A minibinder against a PTS sugar transporter subunit IIA

A phenylalanine sits in a loop of the target, an aromatic ring with arginines nearby and a partly hydrophobic helix alongside. The target is PTS sugar transporter subunit IIA from a Spirochaetaceae bacterium, possibly just one domain of it, and the binder is a 90-residue miniprotein. All structures and outcomes here are computed, with each effect judged by comparing predicted interfaces, and none is measured.

Target sequence: MHQGFFAPGSVVWDLAGRNKYEAIRDTIHGTTTFRSIPGLDLQEFTREVIAREEEQSTGFGRGIAIAHGRTPQVPTSEIALGVSRGGIDFQAFDGRPVHLLFVVASHPDRQIDYLRILSSLATLARSELFRQDLLACLCPEEVERKVSSAFNGVLQRSYAL

Starting binder: KKKKKKKKKKKSKKILLKVLEKIIKKYYKAKKKGKGAKKVKEAVIKFFEKAIKDVEKKIKKAIDDDDEDEADDLYDDLMVLRFAKPDFRR

A model of the two together, with the target as the first chain:
């Protein structure tokens, strides 16, 4: 089994934050995805993601946000997921609350990896059944398994095209 | 018909991704050399701005044509472009 995206500890379930900035901070600080990266300044990375969010909402629509920041402190792209069953207002383009907050870190020199991650998340965003299946999960480990399977499958297919 | 349209759309998305990759690689290559980076940066920004406007027009047409599947596909393209456009700040 290769170590793809969404390894154990990559999901915060359920987000307690009351606004999008708290949700971003809690997802970054609440996952081993970011805590385990040697040399990653979590506070600085959080500020970078929030600054990008303030520039333009990353509420993708369909209950999904794809908050992101660039930092040379990550050797490769990383993704974590925060789940809010109650929903958080991200001022998303379709006006819907966000239930699935993806937070992406990417190295400035690895923009192509970032593009592939965005495209794969957009593909997942189309599946209402996938979104509903994640929200029906009863624990973070169940979410991790399902999102890992679905996302890494889509990502692998994007390279085959 | 829907299956064929979906296969054609997947091929179109692959081509867009390849074009974006080429443009971004060219920008970082120029930035690393220090030569022409500002010109390439401006071209990348213009490319994204034009691509976004073109997709927005296509979305409007798809809505006018009552083509919900096409509008959804184009909306996804729009969001990818908007999220990818960032960030040639220094």
């Amino acid at each position: 089994m290769h170590q793809g995206f969404f390894a154990p500890g990559s999901v915060v379930w359920d987000l307690a934050g009351r606004n999008k900035y708290e949700a971003i901070r809690d997802t970054i600080h609440g996952t081993t995805t970011f805590r385990s990266i040697p040399g990653l300044d979590l506070q600085e990375f959080t500020r970078e993601v929030i600054a990008r969010e303030e520039e333009q909402s990353t509420g993708f629509g369909r209950g999904i946000a794809i908050a992101h920041g660039r930092t040379p402190q990550v050797p490769t792209s990383e993704i974590a997921l925060g789940v809010s069953r109650g929903g958080i207002d991200f001022q998303a383009f379709d006006g819907r609350p966000v239930h699935l907050l993806f937070v992406v870190a990417s190295h400035p020199d690895r923009q192509i990896d970032y593009l592939r991650i965005l495209s794969s998340l957009a593909t997942l965003a189309r599946s209402e059944l996938f979104r509903q299946d994640l929200l029906a999960c009863l624990c973070p480990e169940e979410v991790e398994r399902k999102v890992s399977s679905a996302f890494n499958g889509v990502l692998q297919r994007s390279y085959a095209l | 018909k829907k299956k064929k349209k979906k296969k054609k759309k997947k091929k179109s998305k692959k081509i867009l991704l390849k074009v974006l990759e080429k443009i971004i690689k060219k920008y970082y290559k120029a930035k690393k050399k220090g030569k022409g980076a500002k010109k390439v940066k401006e071209a990348v920004i213009k490319f994204f701005e034009k691509a976004i406007k073109d997709v927005e027009k296509k979305i409007k047409k798809a809505i006018d044509d009552d083509d919900e599947d096409e509008a959804d596909d184009l909306y996804d393209d729009l969001m990818v472009l908007r999220f990818a456009k960032p960030d040639f700040r220094r």

That ring is the target's Phe60, and the binder's third helix meets it with Met79 and Phe83. The binder's first helix lies along the target's Gln111, Ile112 and Leu115. Each mutant is compared with the parent, meaning the best design up to that point.

Would the D72Y mutant be preferred over the parent for engaging the target? No, neither is predicted to bind better. Asp72, in the binder's third helix, only grazes the target's Arg62 and Arg126. Tyrosine reaches the target's Gly61, Arg62 and Phe93 and hydrogen-bonds to Asp94. These extra contacts bring no clear gain, so the parent stays.

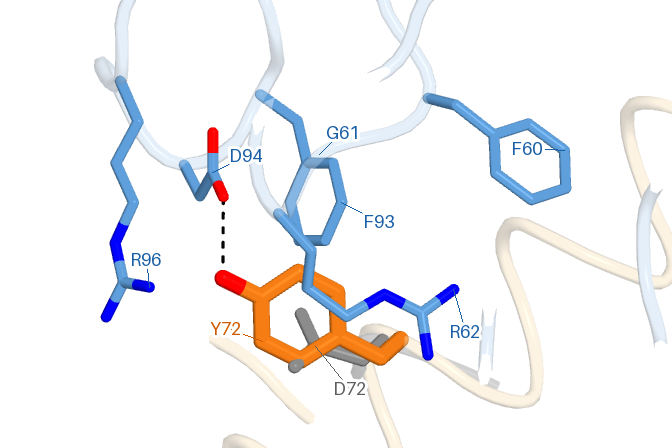
D72Y with the old binder laid onto the new pose, the old side chain in gray, the new in orange, and target residues including Arg62, Phe93 and Asp94 in blue. Throughout, dashed lines are the polar contacts of just the one model drawn; the text follows the consensus of the predictions, so the two can differ.

Is Y28W+F83Q+F88Y a weaker or stronger partner for the target? Weaker, the prediction says, and it is dropped. In the parent, first-helix Tyr28 rests against the target's Pro108 and Gln111, while loop residue Phe88 has no steady partner. Phe83 nestles among the target's Thr58, Phe60, Ile66, His68 and Leu118. The mutant cannot be placed reliably on the target. A polar amide in that largely hydrophobic pocket is a plausible cause, though the three replacements cannot be separated.

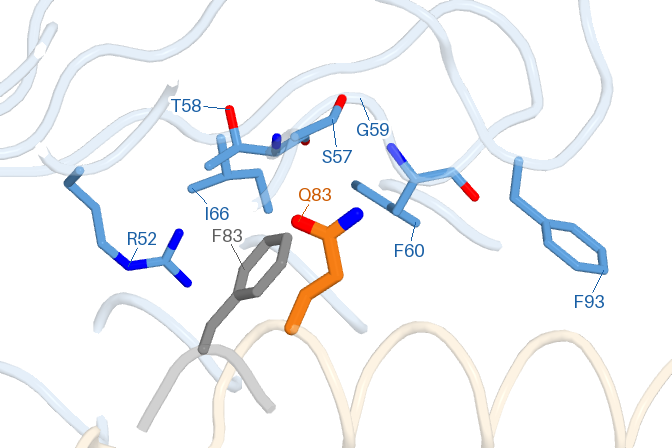
F83Q, with target residues including Thr58, Phe60 and Ile66.

Assume D72E is introduced. Is binding predicted to drop? No, it is predicted to stay level. Glutamate keeps the charge and adds reach, yet it still only brushes the target's Arg62 and Arg126. A few contacts come and go elsewhere, and the parent is kept.

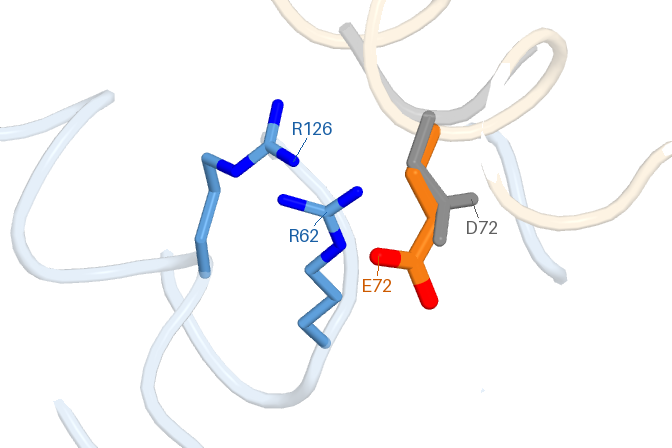
D72E, with the target's Arg62 and Arg126.

Can you tell me whether K25R compromises binding? No, predicted binding is intact, though no better, so the parent stands. Lysine and arginine at this first-helix position both lean on the target's Ile112, presumably through the hydrocarbon stem they share.

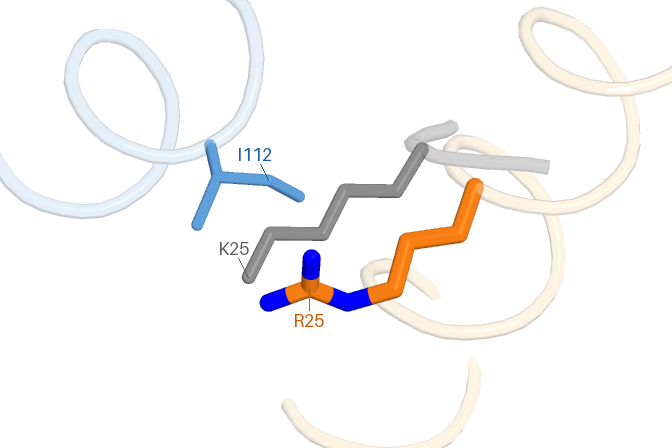
K25R, with the target's Ile112.

Would K14M be preferred over the parent? No, the two are expected to bind about equally. The binder's Lys14, in the first helix, touches Leu161 at the target's very end, and methionine does the same. Removing the charge seems to matter little at this edge, and the replacement is not kept.

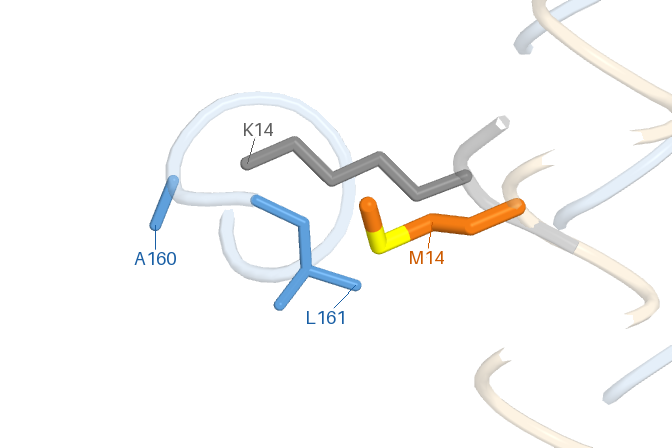
K14M, with the target's Ala160 and Leu161.

Does M79N make a weaker or stronger partner? Apparently neither, as modelled. The shorter, polar asparagine still contacts the target's Phe60. The binder's Phe83 loses touch with the target's Ile66 and His68, while its Asp87 gains a hydrogen bond to His68 and its Arg90 a salt bridge to Glu55. These shifts may cancel, and Met79 stays.

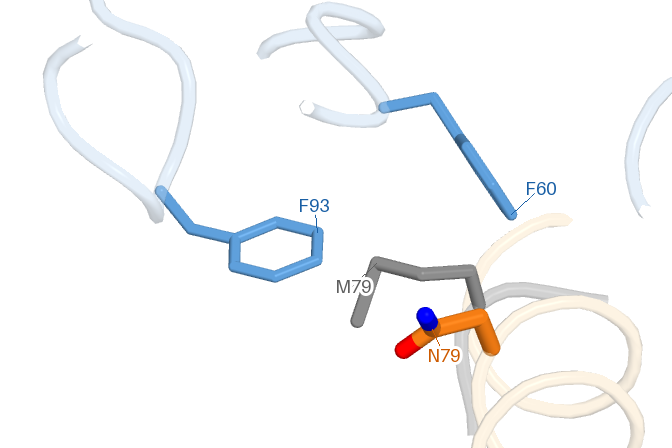
M79N, with the target's Phe60 and Phe93.

Suppose we introduce I24F. Is binding predicted to drop? No, it is predicted to rise. Ile24, in the binder's first helix, lies against the target's Gln111 and Leu115, whereas phenylalanine meets Gln111 and Ile112. The binder's Lys31 also gains a salt bridge to the target's Asp109, although its Tyr28 loses a hydrogen bond to the backbone of Pro108. The broad ring may seat this helix better in the present setting. This mutant becomes the parent.

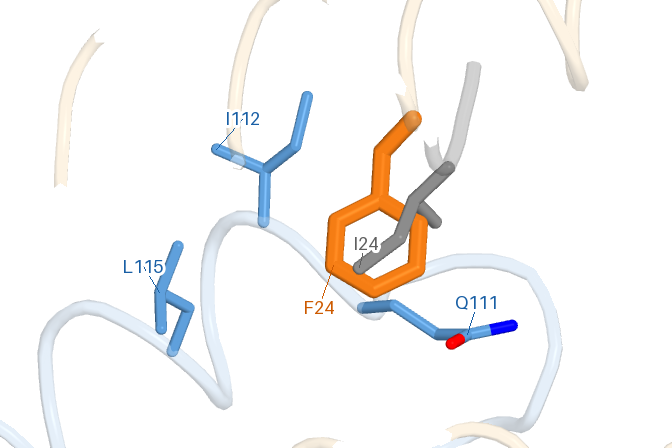
I24F, with the target's Gln111, Ile112 and Leu115.

Does Y75E+F83E compromise binding? Yes, predicted binding is severely compromised, and the mutant is discarded. In the parent's third helix, Tyr75 lies against the target's Phe93 and Phe83 fills the pocket beside Phe60. With glutamate at both positions, no dependable bound arrangement emerges. Burying a carboxylate costs it its surrounding water, so position 83 is again a likely culprit, but losing Tyr75 may contribute too.

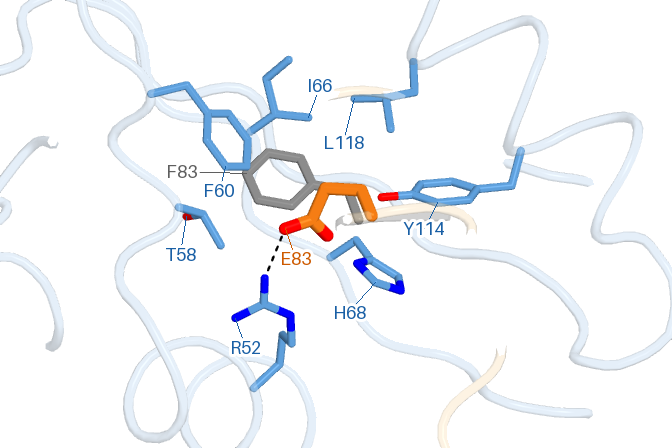
F83E, with target residues including Phe60, Ile66, His68 and Leu118.

Would E21V+Y28N be preferred over the parent? Yes, it is predicted to bind better. The binder's Glu21 touches the target's Ile112 and forms a salt bridge with Arg116; valine keeps only the Ile112 contact. Tyr28 lies against the target's Asp109, Gln111 and Ile112, with a hydrogen bond to the Gln111 backbone, while asparagine scarcely reaches the surface. Valine is a natural neighbor for isoleucine, but the thinner set of contacts does not explain the gain, and neither replacement can claim it alone. Both are carried forward.

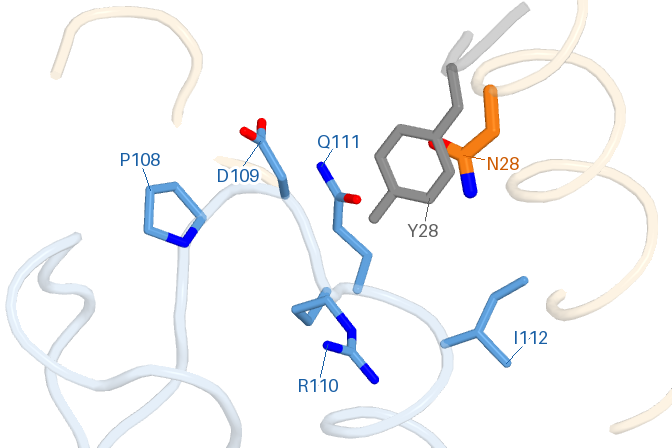
Y28N, with the target's Pro108 through Ile112.

Is K25R+K50D+F83L a weaker or stronger partner? Neither, by prediction, so the parent remains. The binder's Arg25 comes near the like charge of the target's Arg116, and position 50, in the second helix, has no steady contact as lysine or aspartate. Leu83 no longer reaches the target's His68 but keeps Thr58, Phe60, Ile66 and Leu118, along with the backbone hydrogen bond to Tyr114. This suggests that the pocket needs hydrophobic bulk and can do without an aromatic ring.

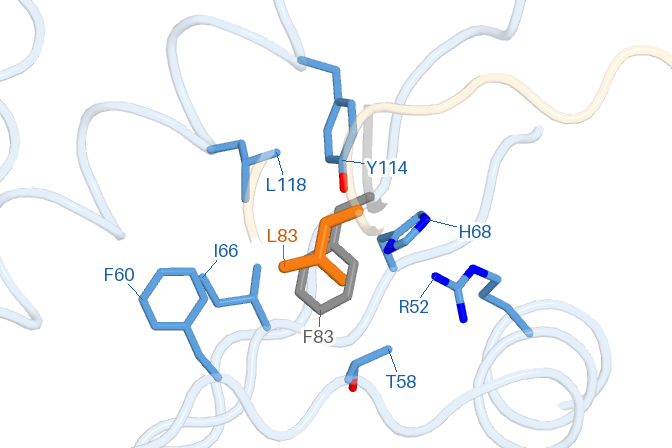
F83L, with target residues including Thr58, Phe60, Ile66 and Leu118.

Assume K13Q+K14F+K18R is introduced into the first helix. Is binding predicted to drop? No, it is predicted to rise. The binder's Lys13 sits close to the target's Arg126, positive against positive, whereas neutral glutamine settles against that arginine. Phe14 gives up the contact lysine had with the target's Leu161, and Arg18 preserves its own. The binder's Leu17 also gains the target's Ser119. Relief of repulsion is an attractive explanation, though no mutant isolates it. All three replacements pass into the new parent.

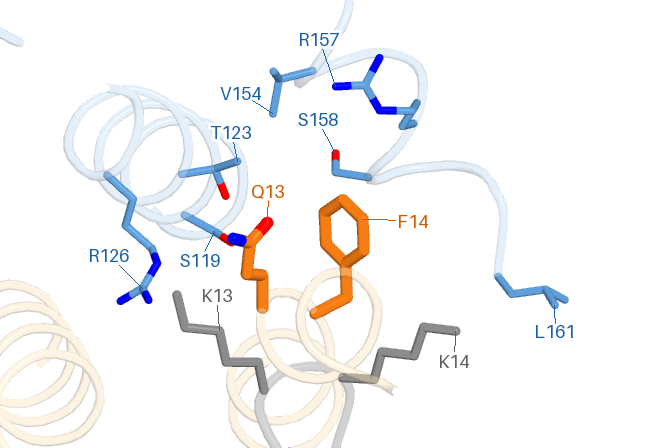
K13Q+K14F, with target residues including Ser119, Arg126 and Leu161.

Can you tell me whether D72E compromises binding in this parent? No, computed binding is intact and about the same. Here the binder's Asp72 has no steady partner, and the longer glutamate forms a salt bridge with the target's Arg62. An exposed ion pair competes with water, which may be why it adds so little. Asp72 is retained.

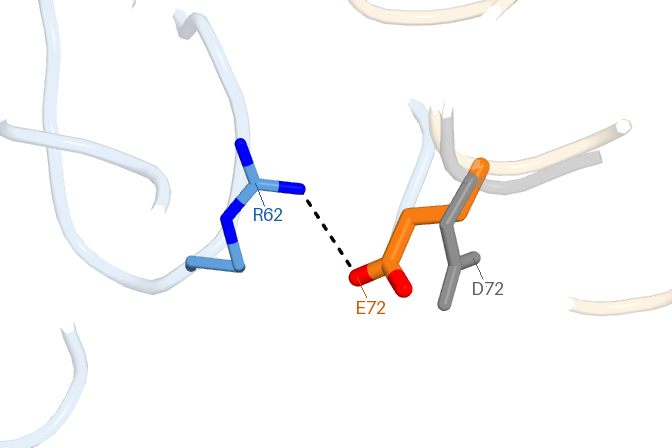
D72E, with the target's Arg62.

Would D73R+R90V be preferred over the parent? No, the parent is predicted to bind better and is kept. Asp73, in the binder's third helix, pairs with the target's Arg126, and Arg90, at the binder's tail, pairs with the target's Glu48. Both salt bridges vanish: Arg73 only skims Arg126, now a like charge, and Val90 finds no steady partner. Either loss, or both, could account for the decline.

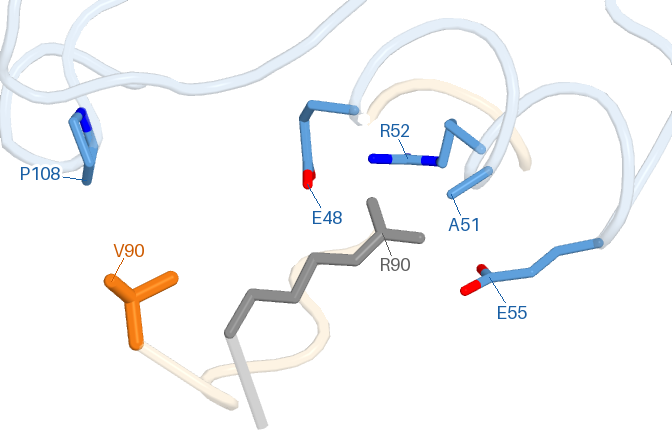
R90V, with target residues including Glu48, Arg52 and Glu55.

Is F24I+D66G+M79N a weaker or stronger partner? Neither, the modelling suggests, and the parent stays. Ile24 covers the same target residues that Phe24 now does: Gln111, Ile112 and Leu115. Binder loop position 66 has no steady contact either way, and Asn79 keeps the target's Phe60 while adding a hydrogen bond to its backbone. The earlier advantage of Phe24 may therefore depend on its neighbors, or the other replacements may offset its loss.

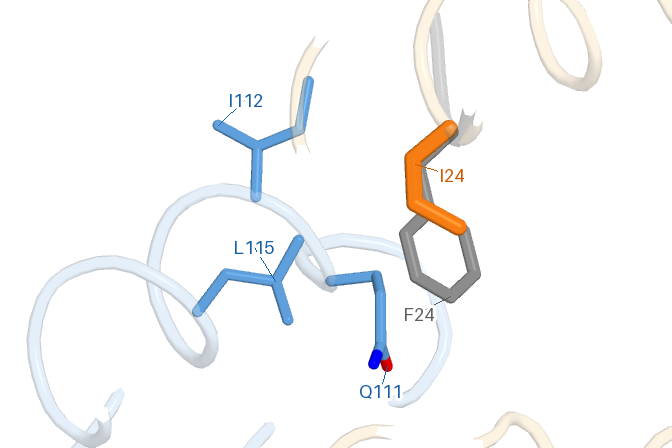
F24I, with the target's Gln111, Ile112 and Leu115.

Suppose we introduce F24L+K25E+R90K. Is binding predicted to drop? Yes, it is predicted to drop, and the mutant is set aside. The binder's Leu24 keeps the target's Gln111 and Ile112 but loses Leu115, and position 25 only grazes Ile112 as either lysine or glutamate. Lys90, though still positive, fails to hold the salt bridge to the target's Glu48. Arginine's longer reach and broader charged group may matter there, but the poorer coverage at position 24 could also be responsible.

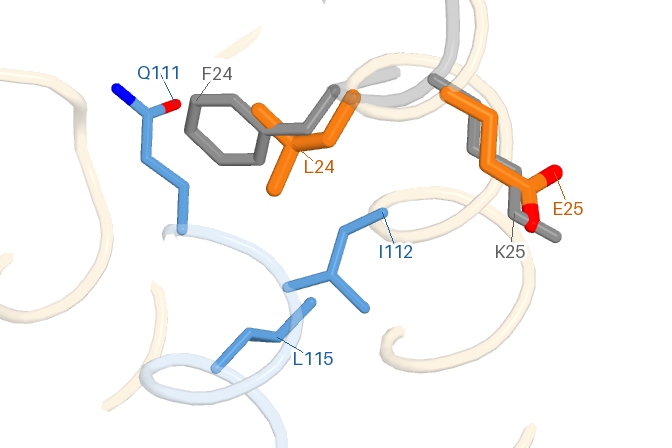
F24L+K25E, with the target's Gln111, Ile112 and Leu115.

The best design overall carries K13Q+K14F+K18R+E21V+I24F+Y28N, all in the first helix. Its interface is predicted with confidence, and its computed binding is far better than that of the starting binder.

Final binder: KKKKKKKKKKKSQFILLRVLVKIFKKYNKAKKKGKGAKKVKEAVIKFFEKAIKDVEKKIKKAIDDDDEDEADDLYDDLMVLRFAKPDFRR

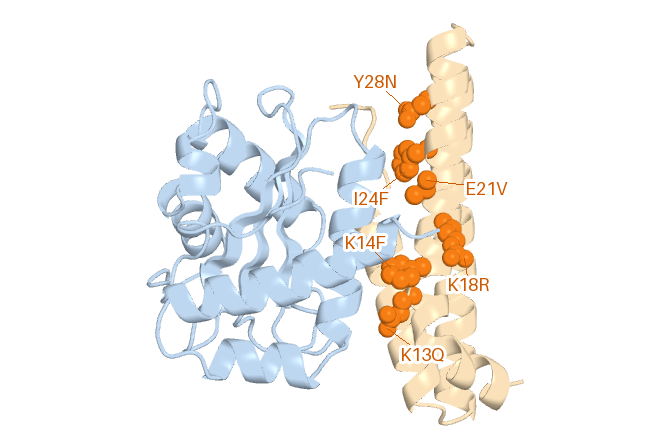
The whole final complex, with the target in pale blue, the binder in pale orange and the side chains that differ from the start as orange spheres.

What does this target want from a binder? The predictions favor a bulky hydrophobic side chain at binder position 83, phenylalanine or perhaps leucine, in the pocket formed by the target's Thr58, Phe60, Ile66 and Leu118. The binder's Tyr75, Met79 and Val80 surround this anchor, with position 79 also tolerating asparagine. They favor a hydrophobic first-helix face, made of Leu17, Leu20, Val21 and Phe24, against the target's Ile112 and Leu115.

At the rim, the favored design sets Asp73 and Asp76 against the target's Arg126, with Asp76 also pairing with Arg62. It keeps binder position 13 neutral and holds the target's Glu48 with Arg90. Extra contacts from position 72 bring no clear predicted benefit. The things to avoid, judging from mutants with several replacements, are a polar or charged side chain at 83, positive charge facing the target's Arg126, and the loss of arginine at 90.